Side-chain substitutions in an antibody against a Devosia LuxR-family protein

A histidine on one of the target's helices sits amid a nonpolar patch of leucine, methionine and valine, offering a ring that can both stack and form hydrogen bonds. The target is a LuxR-family regulatory protein from an unclassified Devosia, possibly a single domain of it, and the binder is an antibody Fv.

Target sequence: METTIVLEHELTPREEEVLGLILAGNTNKRIGAILGISPRTVEVHRLHIMVKFHAANIVDLCIRCRDWAPKTRVVSKQLEAVGAR

Starting antibody: VH: DVQLQESGPSLVKPSQTLSLTCSVTGDSVRLGFWSWIRKFPGNRLEYMGYVNSDGDTDYNPSLKSRISITRDTSKNQYYLDLNSVTTEDTATYYCANIFGPYWGQGTLVTVSA VL: DIVLTQSPATLSVTPGNSVSLSCRASQSIDNNLHWYQQKSHESPRLLIKFASTLLSGIPSRFSGSGSGTDFTLSINSVETEDFGMYFCQQIMTALATFGGGTKLEIK

In silico complex, binder last:
């Protein structure tokens, strides 16, 4: 079963790091500590990720990103889905 | 399907507190990021502040001494309190998710003696 | 503070003509800009996210361009339903800010 993530804009490298930590269940505070940035900065990254995935809340984001992999696969999977013969 | 609806008084006297309610359906207030925005006569929009999914808030510095945004997750509502209002607070008040696209219909609040 | 300056304040146009609306930021916001339309007695309607991405259901005559400090909303062949207010919003910070708006009105 093919899972295709539709993403209107690519994530920035920092957004990819933040998304990975969100999906691992971390809070803004813990993400900030891990990445060496303020929780407020983490919050902005989280919000931009949610807009890019059209997610209404964090649960919706996690559902939409269940099969997400970093950077190299989002656009390629869209093209592979279209080319499904 | 997310829907937001503002409710509260349409007329408030100067020096009193303006209190508005946003009722949310189709999403959980606890899980989202929720904002208040107002539109003044003359069509200027002002972002007032928001509450995040942990219940933490951040406010427009111009309002910080007068504004409070709170929520009641059991009622799936969030609230605006704006203290010490003046006629310059006359505006249409909107509840919205942070950065859109979901907005309430807006409620006009007039501050008048 | 990030200040957004929209110009012109009012733009009068005959339906069928094309227009461009400007939004300028006081500092670079990369592509972190949204465009809204607001018609009389309606709530703002999100048209464009991240400077150039058109939302599903928005007519293709709308487009957005720019990055950094200079942004443009273009309407190719304005229709009568397009008249109203247009706002830009920076989303570089969680406490967003709006531009002063451009009123698009019939000539």
């Amino acid at each position: 079963m093919e899972t295709t993530i539709v993403l209107e804009h690519e994530l920035t490298p920092r957004e990819e790091e933040v998304l990975g930590l969100i999906l691992a269940g971390n809070t803004n505070k813990r993400i900030g500590a891990i990445l060496g940035i303020s929780p407020r900065t983490v919050e902005v990254h989280r919000l931009h990720i949610m807009v890019k995935f059209h997610a209404a809340n964090i649960v919706d984001l996690c559902i939409r990103c269940r099969d997400w992999a970093p950077k190299t696969r989002v656009v390629s999977k869209q093209l592979e889905a279209v080319g499904a013969r | 399907d997310v829907q937001l609806q503002e409710s509260g008084p349409s007329l408030v006297k100067p020096s009193q507190t303006l209190s508005l309610t946003c009722s949310v359906t189709g999403d959980s207030v606890r899980l989202g990021f929720w904002s208040w925005i107002r539109k003044f006569p003359g069509n200027r929009l002002e972002y007032m502040g928001y509450v995040n999914s942990d219940g933490d808030t951040d406010y427009n510095p111009s309002l910080k001494s007068r504004i409070s945004i709170t929520r009641d997750t059991s009622k799936n509502q969030y609230y605006l309190d704006l203290n010490s209002v003046t006629t310059e607070d006359t505006a249409t008040y909107y509840c919205a998710n942070i950065f859109g696209p979901y907005w309430g219909q807006g409620t006009l609040v007039t501050v008048s003696a | 503070d990030i200040v957004l300056t929209q110009s012109p304040a009012t733009l009068s146009v005959t339906p069928g003509n094309s227009v461009s609306l400007s939004c300028r930021a006081s500092q670079s916001i990369d592509n972190n800009l949204h465009w809204y339309q607001q018609k009389s007695h309606e709530s703002p309607r999100l048209l464009i996210k991240f400077a150039s991405t058109l939302l599903s259901g928005i007519p293709s005559r709308f487009s957005g361009s720019g990055s950094g400090t200079d942004f443009t909303l273009s309407i190719n062949s304005v229709e009568t339903e397009d008249f109203g207010m247009y706002f830009c919003q920076q989303i570089m910070t969680a406490l967003a800010t709006f531009g002063g708006g451009t009123k698009l009105e019939i000539k």

Numbering runs sequentially along each chain, and residues labelled heavy or light belong to the antibody. The histidine is target His48, with Leu47, Met50 and Val51 close by. All structures and binding changes here are computational predictions, not experimental observations. Each mutant is built on the running best and compared with it.

Mutant 1 combines heavy F33M/S53V/D54E with light K49Q. Heavy Phe33 lies against target Glu43, Arg46 and Leu47, while heavy Ser53 and Asp54 have no lasting contact. Light Lys49 forms a salt bridge with target Glu8 and hydrogen bonds to His54 and the Val51 backbone. The modelled interface improves, and this becomes the running best. Heavy Met33 keeps Arg46 and Leu47, heavy Val53 grazes Arg46, and light Gln49 simply rests on Val51. Heavy Glu54 reaches target Thr27 and Asn28, hydrogen bonding to the latter's backbone. Its extra length may help offset the lysine's lost bonds, but the substitutions arrive together and cannot be credited separately here.

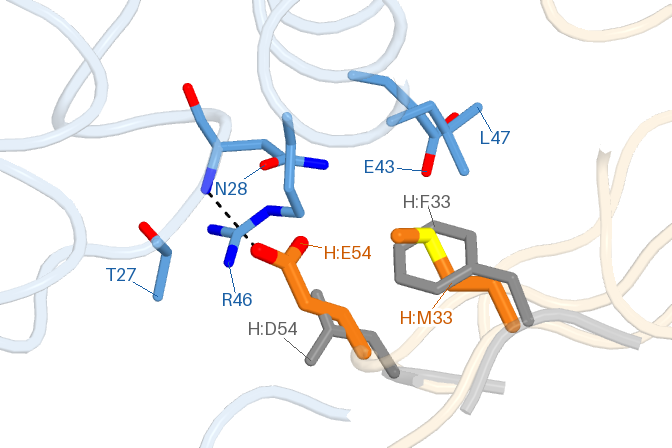
Heavy F33M and D54E near target Thr27, Asn28, Glu43, Arg46 and Leu47, with old side chains gray, new ones orange and target residues blue. In every panel, a dashed line is a polar contact in that particular model; only those that persist from model to model count as bonds in the text.

Mutant 2 is heavy G100S, at a CDR-H3 glycine with no stable target contact. It outperforms the running best in silico and is carried forward. The serine makes no stable contact either, and neighbouring heavy Phe99 loses target His48, so contacts do not explain the gain. Serine may restrain the loop in a useful shape.

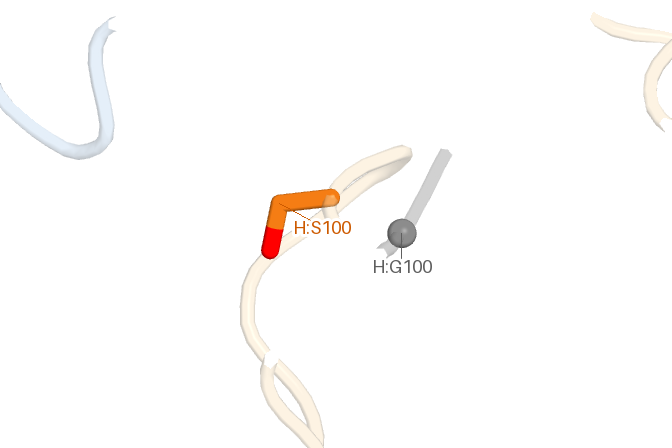
Heavy G100S, with no target residue near enough to draw.

Mutant 3 is heavy V53I, where the valine only brushes target Arg46. Predicted affinity is essentially unchanged, so valine stays. Isoleucine lightly touches both Arg46 and Ile58 of the target, and such glancing contacts probably bury too little surface to matter.

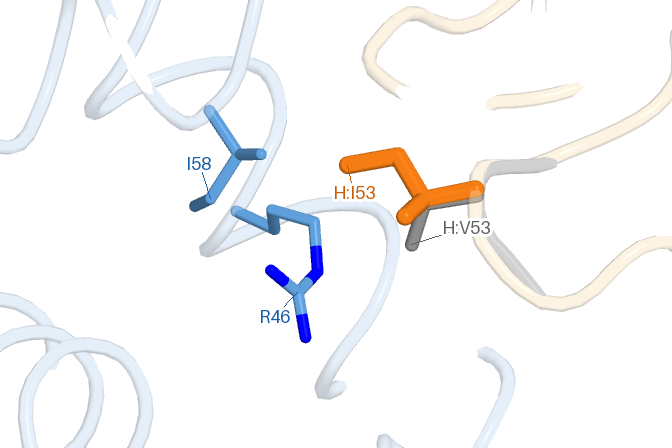
Heavy V53I beside target Arg46 and Ile58.

Mutant 4 joins heavy D27H/L31Q/Y50K with light T53K. Heavy Asp27 hydrogen bonds to target Asn57, and heavy Leu31 covers Asn57, Ile58 and Val59, with a backbone hydrogen bond to Ile58. Heavy Tyr50 leans on target Glu43, while light Thr53 touches Glu8 and hydrogen bonds to His9. The modelled interface deteriorates sharply, and the set is dropped. Heavy His27 lies on target Ala56 and Asp60 instead, heavy Gln31 keeps only Ile58, and light Lys53 lacks the His9 hydrogen bond. Heavy Lys50 gains a salt bridge with Glu43, which apparently cannot compensate, although no single substitution can be blamed.

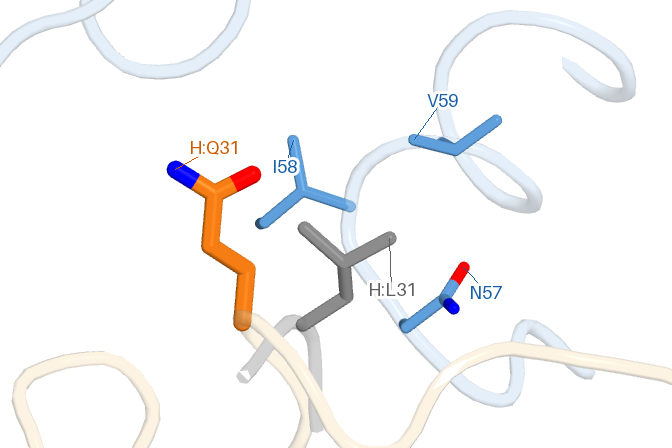
Heavy L31Q against target Asn57, Ile58 and Val59.

Mutant 5 carries heavy D27Y/L31Q and light T53K/I91N. Heavy Asp27 and Leu31 again hold the target's Asn57 to Val59 stretch, light Thr53 meets Glu8 and His9, and light Ile91 hydrogen bonds through its backbone to His48. The combination is expected to reduce affinity greatly and is discarded. The antibody shifts its pose. Light Asn91 adds a hydrogen bond to His48, and light Lys53 bonds to the Glu8 backbone. However, heavy Tyr27 only skims Ala56, heavy Gln31 disengages, and heavy Glu54 loses Thr27 and its bond to Asn28. The weakened heavy-chain grip may contribute, though the causes cannot be separated.

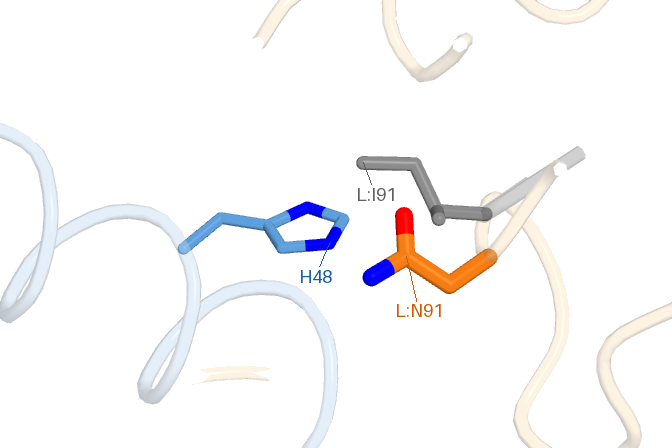
Light I91N at target His48, with the previous antibody superposed on the new pose.

Mutant 6 is light I91T alone, at the isoleucine whose backbone bonds to target His48. It underperforms by a wide margin in silico, and isoleucine is retained. Threonine preserves the bond and even adds contact with target Leu47, so the contacts give no explanation. A smaller, more polar side chain may support the surrounding antibody loops less well.

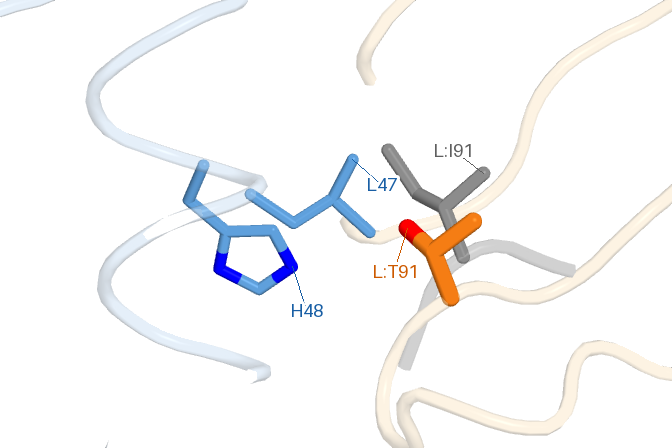
Light I91T near target Leu47 and His48.

Mutant 7, light I91L, replaces the same His48-bonded residue with its isomer. Predicted affinity falls steeply, and the running best stands. Leucine also keeps the backbone bond and reaches target Leu47. Since leucine matches isoleucine's size and threonine its branching near the backbone, the position seems to need both nonpolar bulk and that particular shape.

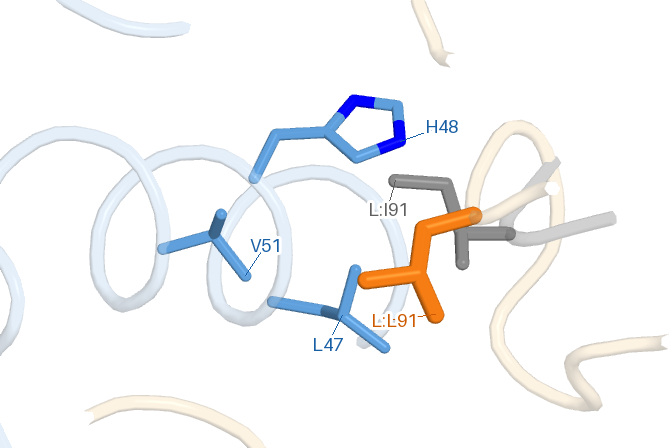
Light I91L near target Leu47, His48 and Val51.

Mutant 8 is heavy M33F, which restores the starting residue where methionine now contacts target Glu43 and Leu47. The modelled interface deteriorates, so methionine stays. Phenylalanine actually touches more of the target, adding Arg46 and Met50, and heavy Phe99 regains His48. This reversal isolates a preference for methionine, perhaps because a flexible chain fits the helix surface more comfortably than a rigid ring.

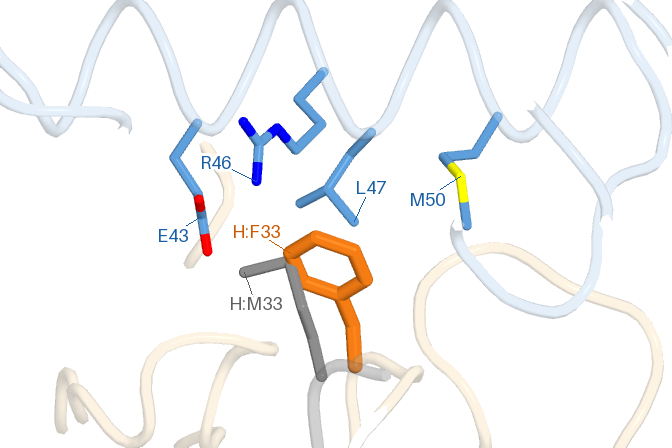
Heavy M33F against target Glu43, Arg46, Leu47 and Met50.

Mutant 9 is heavy S100P, at a serine that so far has no persistent target contact. The substitution is expected to reduce affinity and is not kept. Proline also stays clear of the target, while light Thr53 loses some contact with target His9. With serine ahead of both glycine and proline, the loop may need moderate restraint, or the hydroxyl itself.

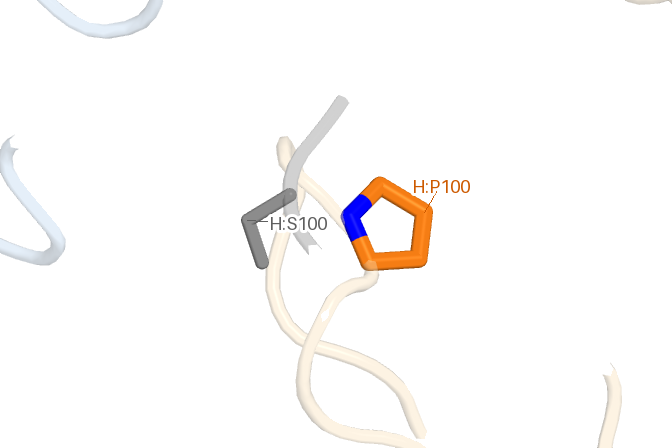
Heavy S100P, with no target residue within drawing range.

Mutant 10 is light F50W, where phenylalanine sits among target His9, His48, Val51 and Lys52. This substitution is expected to enhance affinity and joins the running best. Tryptophan touches the same residues, while heavy Ile98 loses target Leu47. The contacts alone do not account for the gain, but the indole may fit this partly nonpolar surface better.

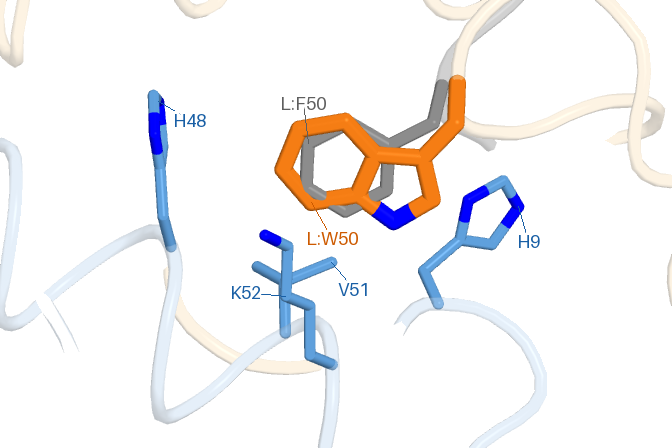
Light F50W among target His9, His48, Val51 and Lys52.

Mutant 11 is heavy L31R. The leucine rests on target Asn57 and Val59, and its backbone bonds to that of Ile58. In silico the mutant underperforms, so leucine remains. Arginine still reaches Asn57 and Val59, but the backbone bond disappears. A long, charged side chain probably sits poorly beside these largely nonpolar residues.

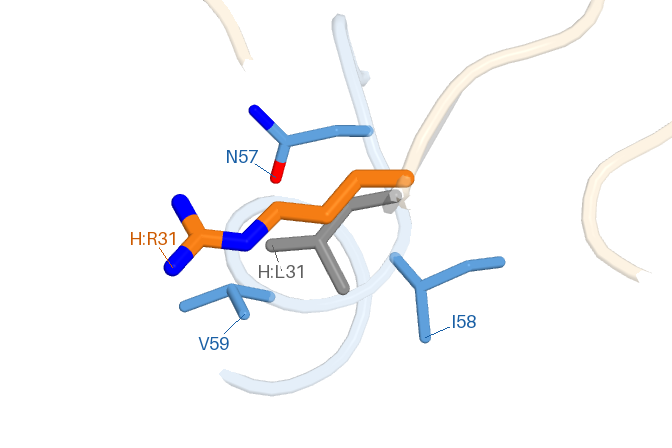
Heavy L31R beside target Asn57, Ile58 and Val59.

Mutant 12, light W50L, replaces the tryptophan that spans target His9, His48, Val51 and Lys52. The modelled interface is about as good as before, and tryptophan stays. Leucine gives up His48 but keeps the others, while light Asn31 and Gln49 gain hydrogen bonds to target His9 and His54, respectively. An aromatic ring thus seems dispensable if a sizeable nonpolar group remains, perhaps with help from these neighbours.

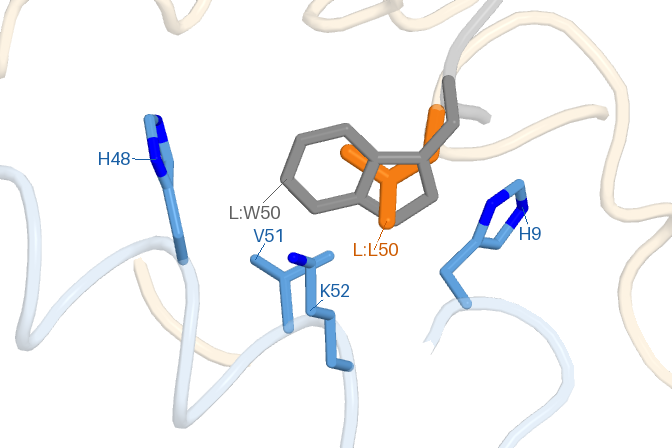
Light W50L among target His9, His48, Val51 and Lys52.

Mutant 13 combines heavy M33A with light N32A/Q49I/T53H. At this stage heavy Met33 contacts target Glu43, light Asn32 grazes His48, light Gln49 brushes Val51 and His54, and light Thr53 hydrogen bonds to His9. The modelled interface deteriorates severely, and none of these is adopted. Both alanines make little or no contact, light Ile49 settles on Val51, and light His53 meets Leu7 instead of His9. Heavy Phe99 loses target Met50 and Ala56, and heavy Ser100 loses a contact it had acquired with Ala56. The damage could come from any of these changes.

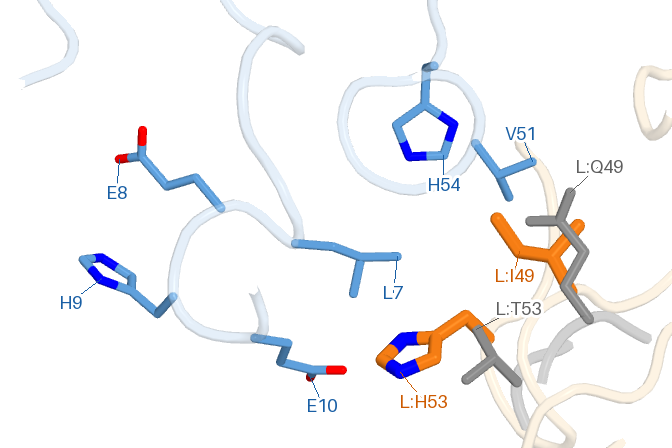
Light Q49I and T53H near target Leu7, Glu8, His9, Glu10, Val51 and His54.

Mutant 14 is light W50S, again at the tryptophan covering target His9, His48, Val51 and Lys52. Predicted affinity drops, and the running best is unchanged. Serine makes only faint contact with His9 and Val51. Light Asn31 and Gln49 gain hydrogen bonds here too, which suggests that such bonds cannot replace nonpolar coverage.

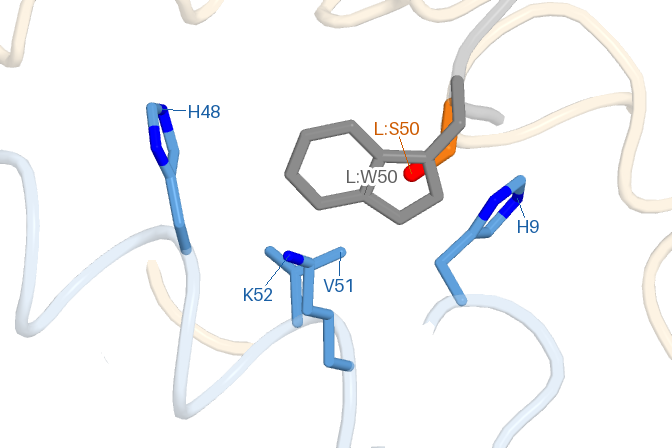
Light W50S near target His9, His48, Val51 and Lys52.

Mutant 15 is light W50R, at the same tryptophan between the target's His9 and its His48, Val51 and Lys52. It underperforms in silico and is set aside. Arginine reaches all but His48, yet brings its positive charge close to Lys52, and heavy Glu54 loses a salt bridge it had formed with target Arg46. Charge repulsion and poorer nonpolar coverage are plausible causes.

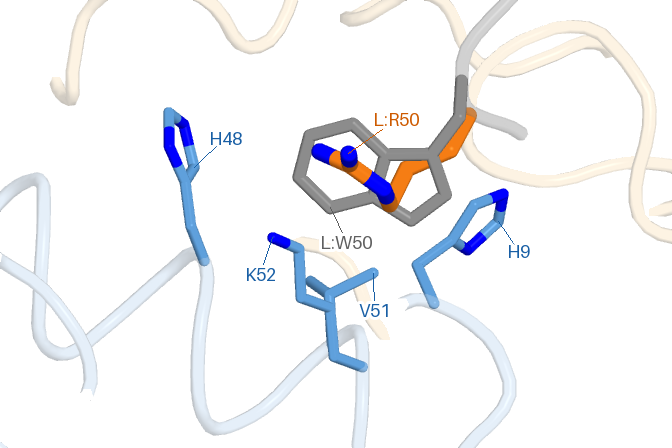
Light W50R among target His9, His48, Val51 and Lys52.

The overall best is mutant 10, carrying heavy F33M/S53V/D54E/G100S and light K49Q/F50W. It far outperforms the starting antibody in silico, and its interface is predicted with confidence.

Final antibody: VH: DVQLQESGPSLVKPSQTLSLTCSVTGDSVRLGMWSWIRKFPGNRLEYMGYVNVEGDTDYNPSLKSRISITRDTSKNQYYLDLNSVTTEDTATYYCANIFSPYWGQGTLVTVSA VL: DIVLTQSPATLSVTPGNSVSLSCRASQSIDNNLHWYQQKSHESPRLLIQWASTLLSGIPSRFSGSGSGTDFTLSINSVETEDFGMYFCQQIMTALATFGGGTKLEIK

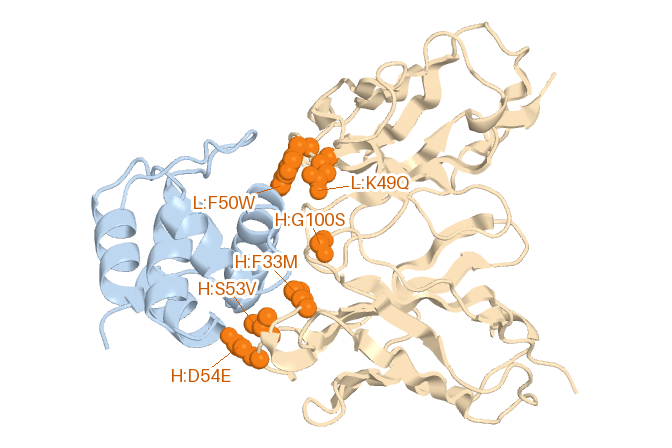
The final complex, with the target pale blue, the antibody pale orange and side chains that differ from the start as orange spheres.

Against this target, the predictions favor a sizeable nonpolar residue, tryptophan or leucine, at light 50 over target His9, Val51 and Lys52, and isoleucine at light 91 with its backbone bonded to His48. They prefer methionine to phenylalanine at heavy 33 near Glu43, leucine at heavy 31 along Asn57 to Val59, and serine at heavy 100. Valine and isoleucine serve equally at heavy 53.

The best model also places heavy Phe99 over target Leu47, Met50 and Ala56. Polar links join heavy Asp27 to Asn57, heavy Asn52 to Glu43, heavy Glu54 to Asn28 and Arg46, and light Thr53 to His9, though none of these positions is tested alone. The predictions argue against arginine at heavy 31 or light 50, serine at light 50, proline at heavy 100, and even conservative changes at light 91, where added contacts accompany a much poorer modelled interface.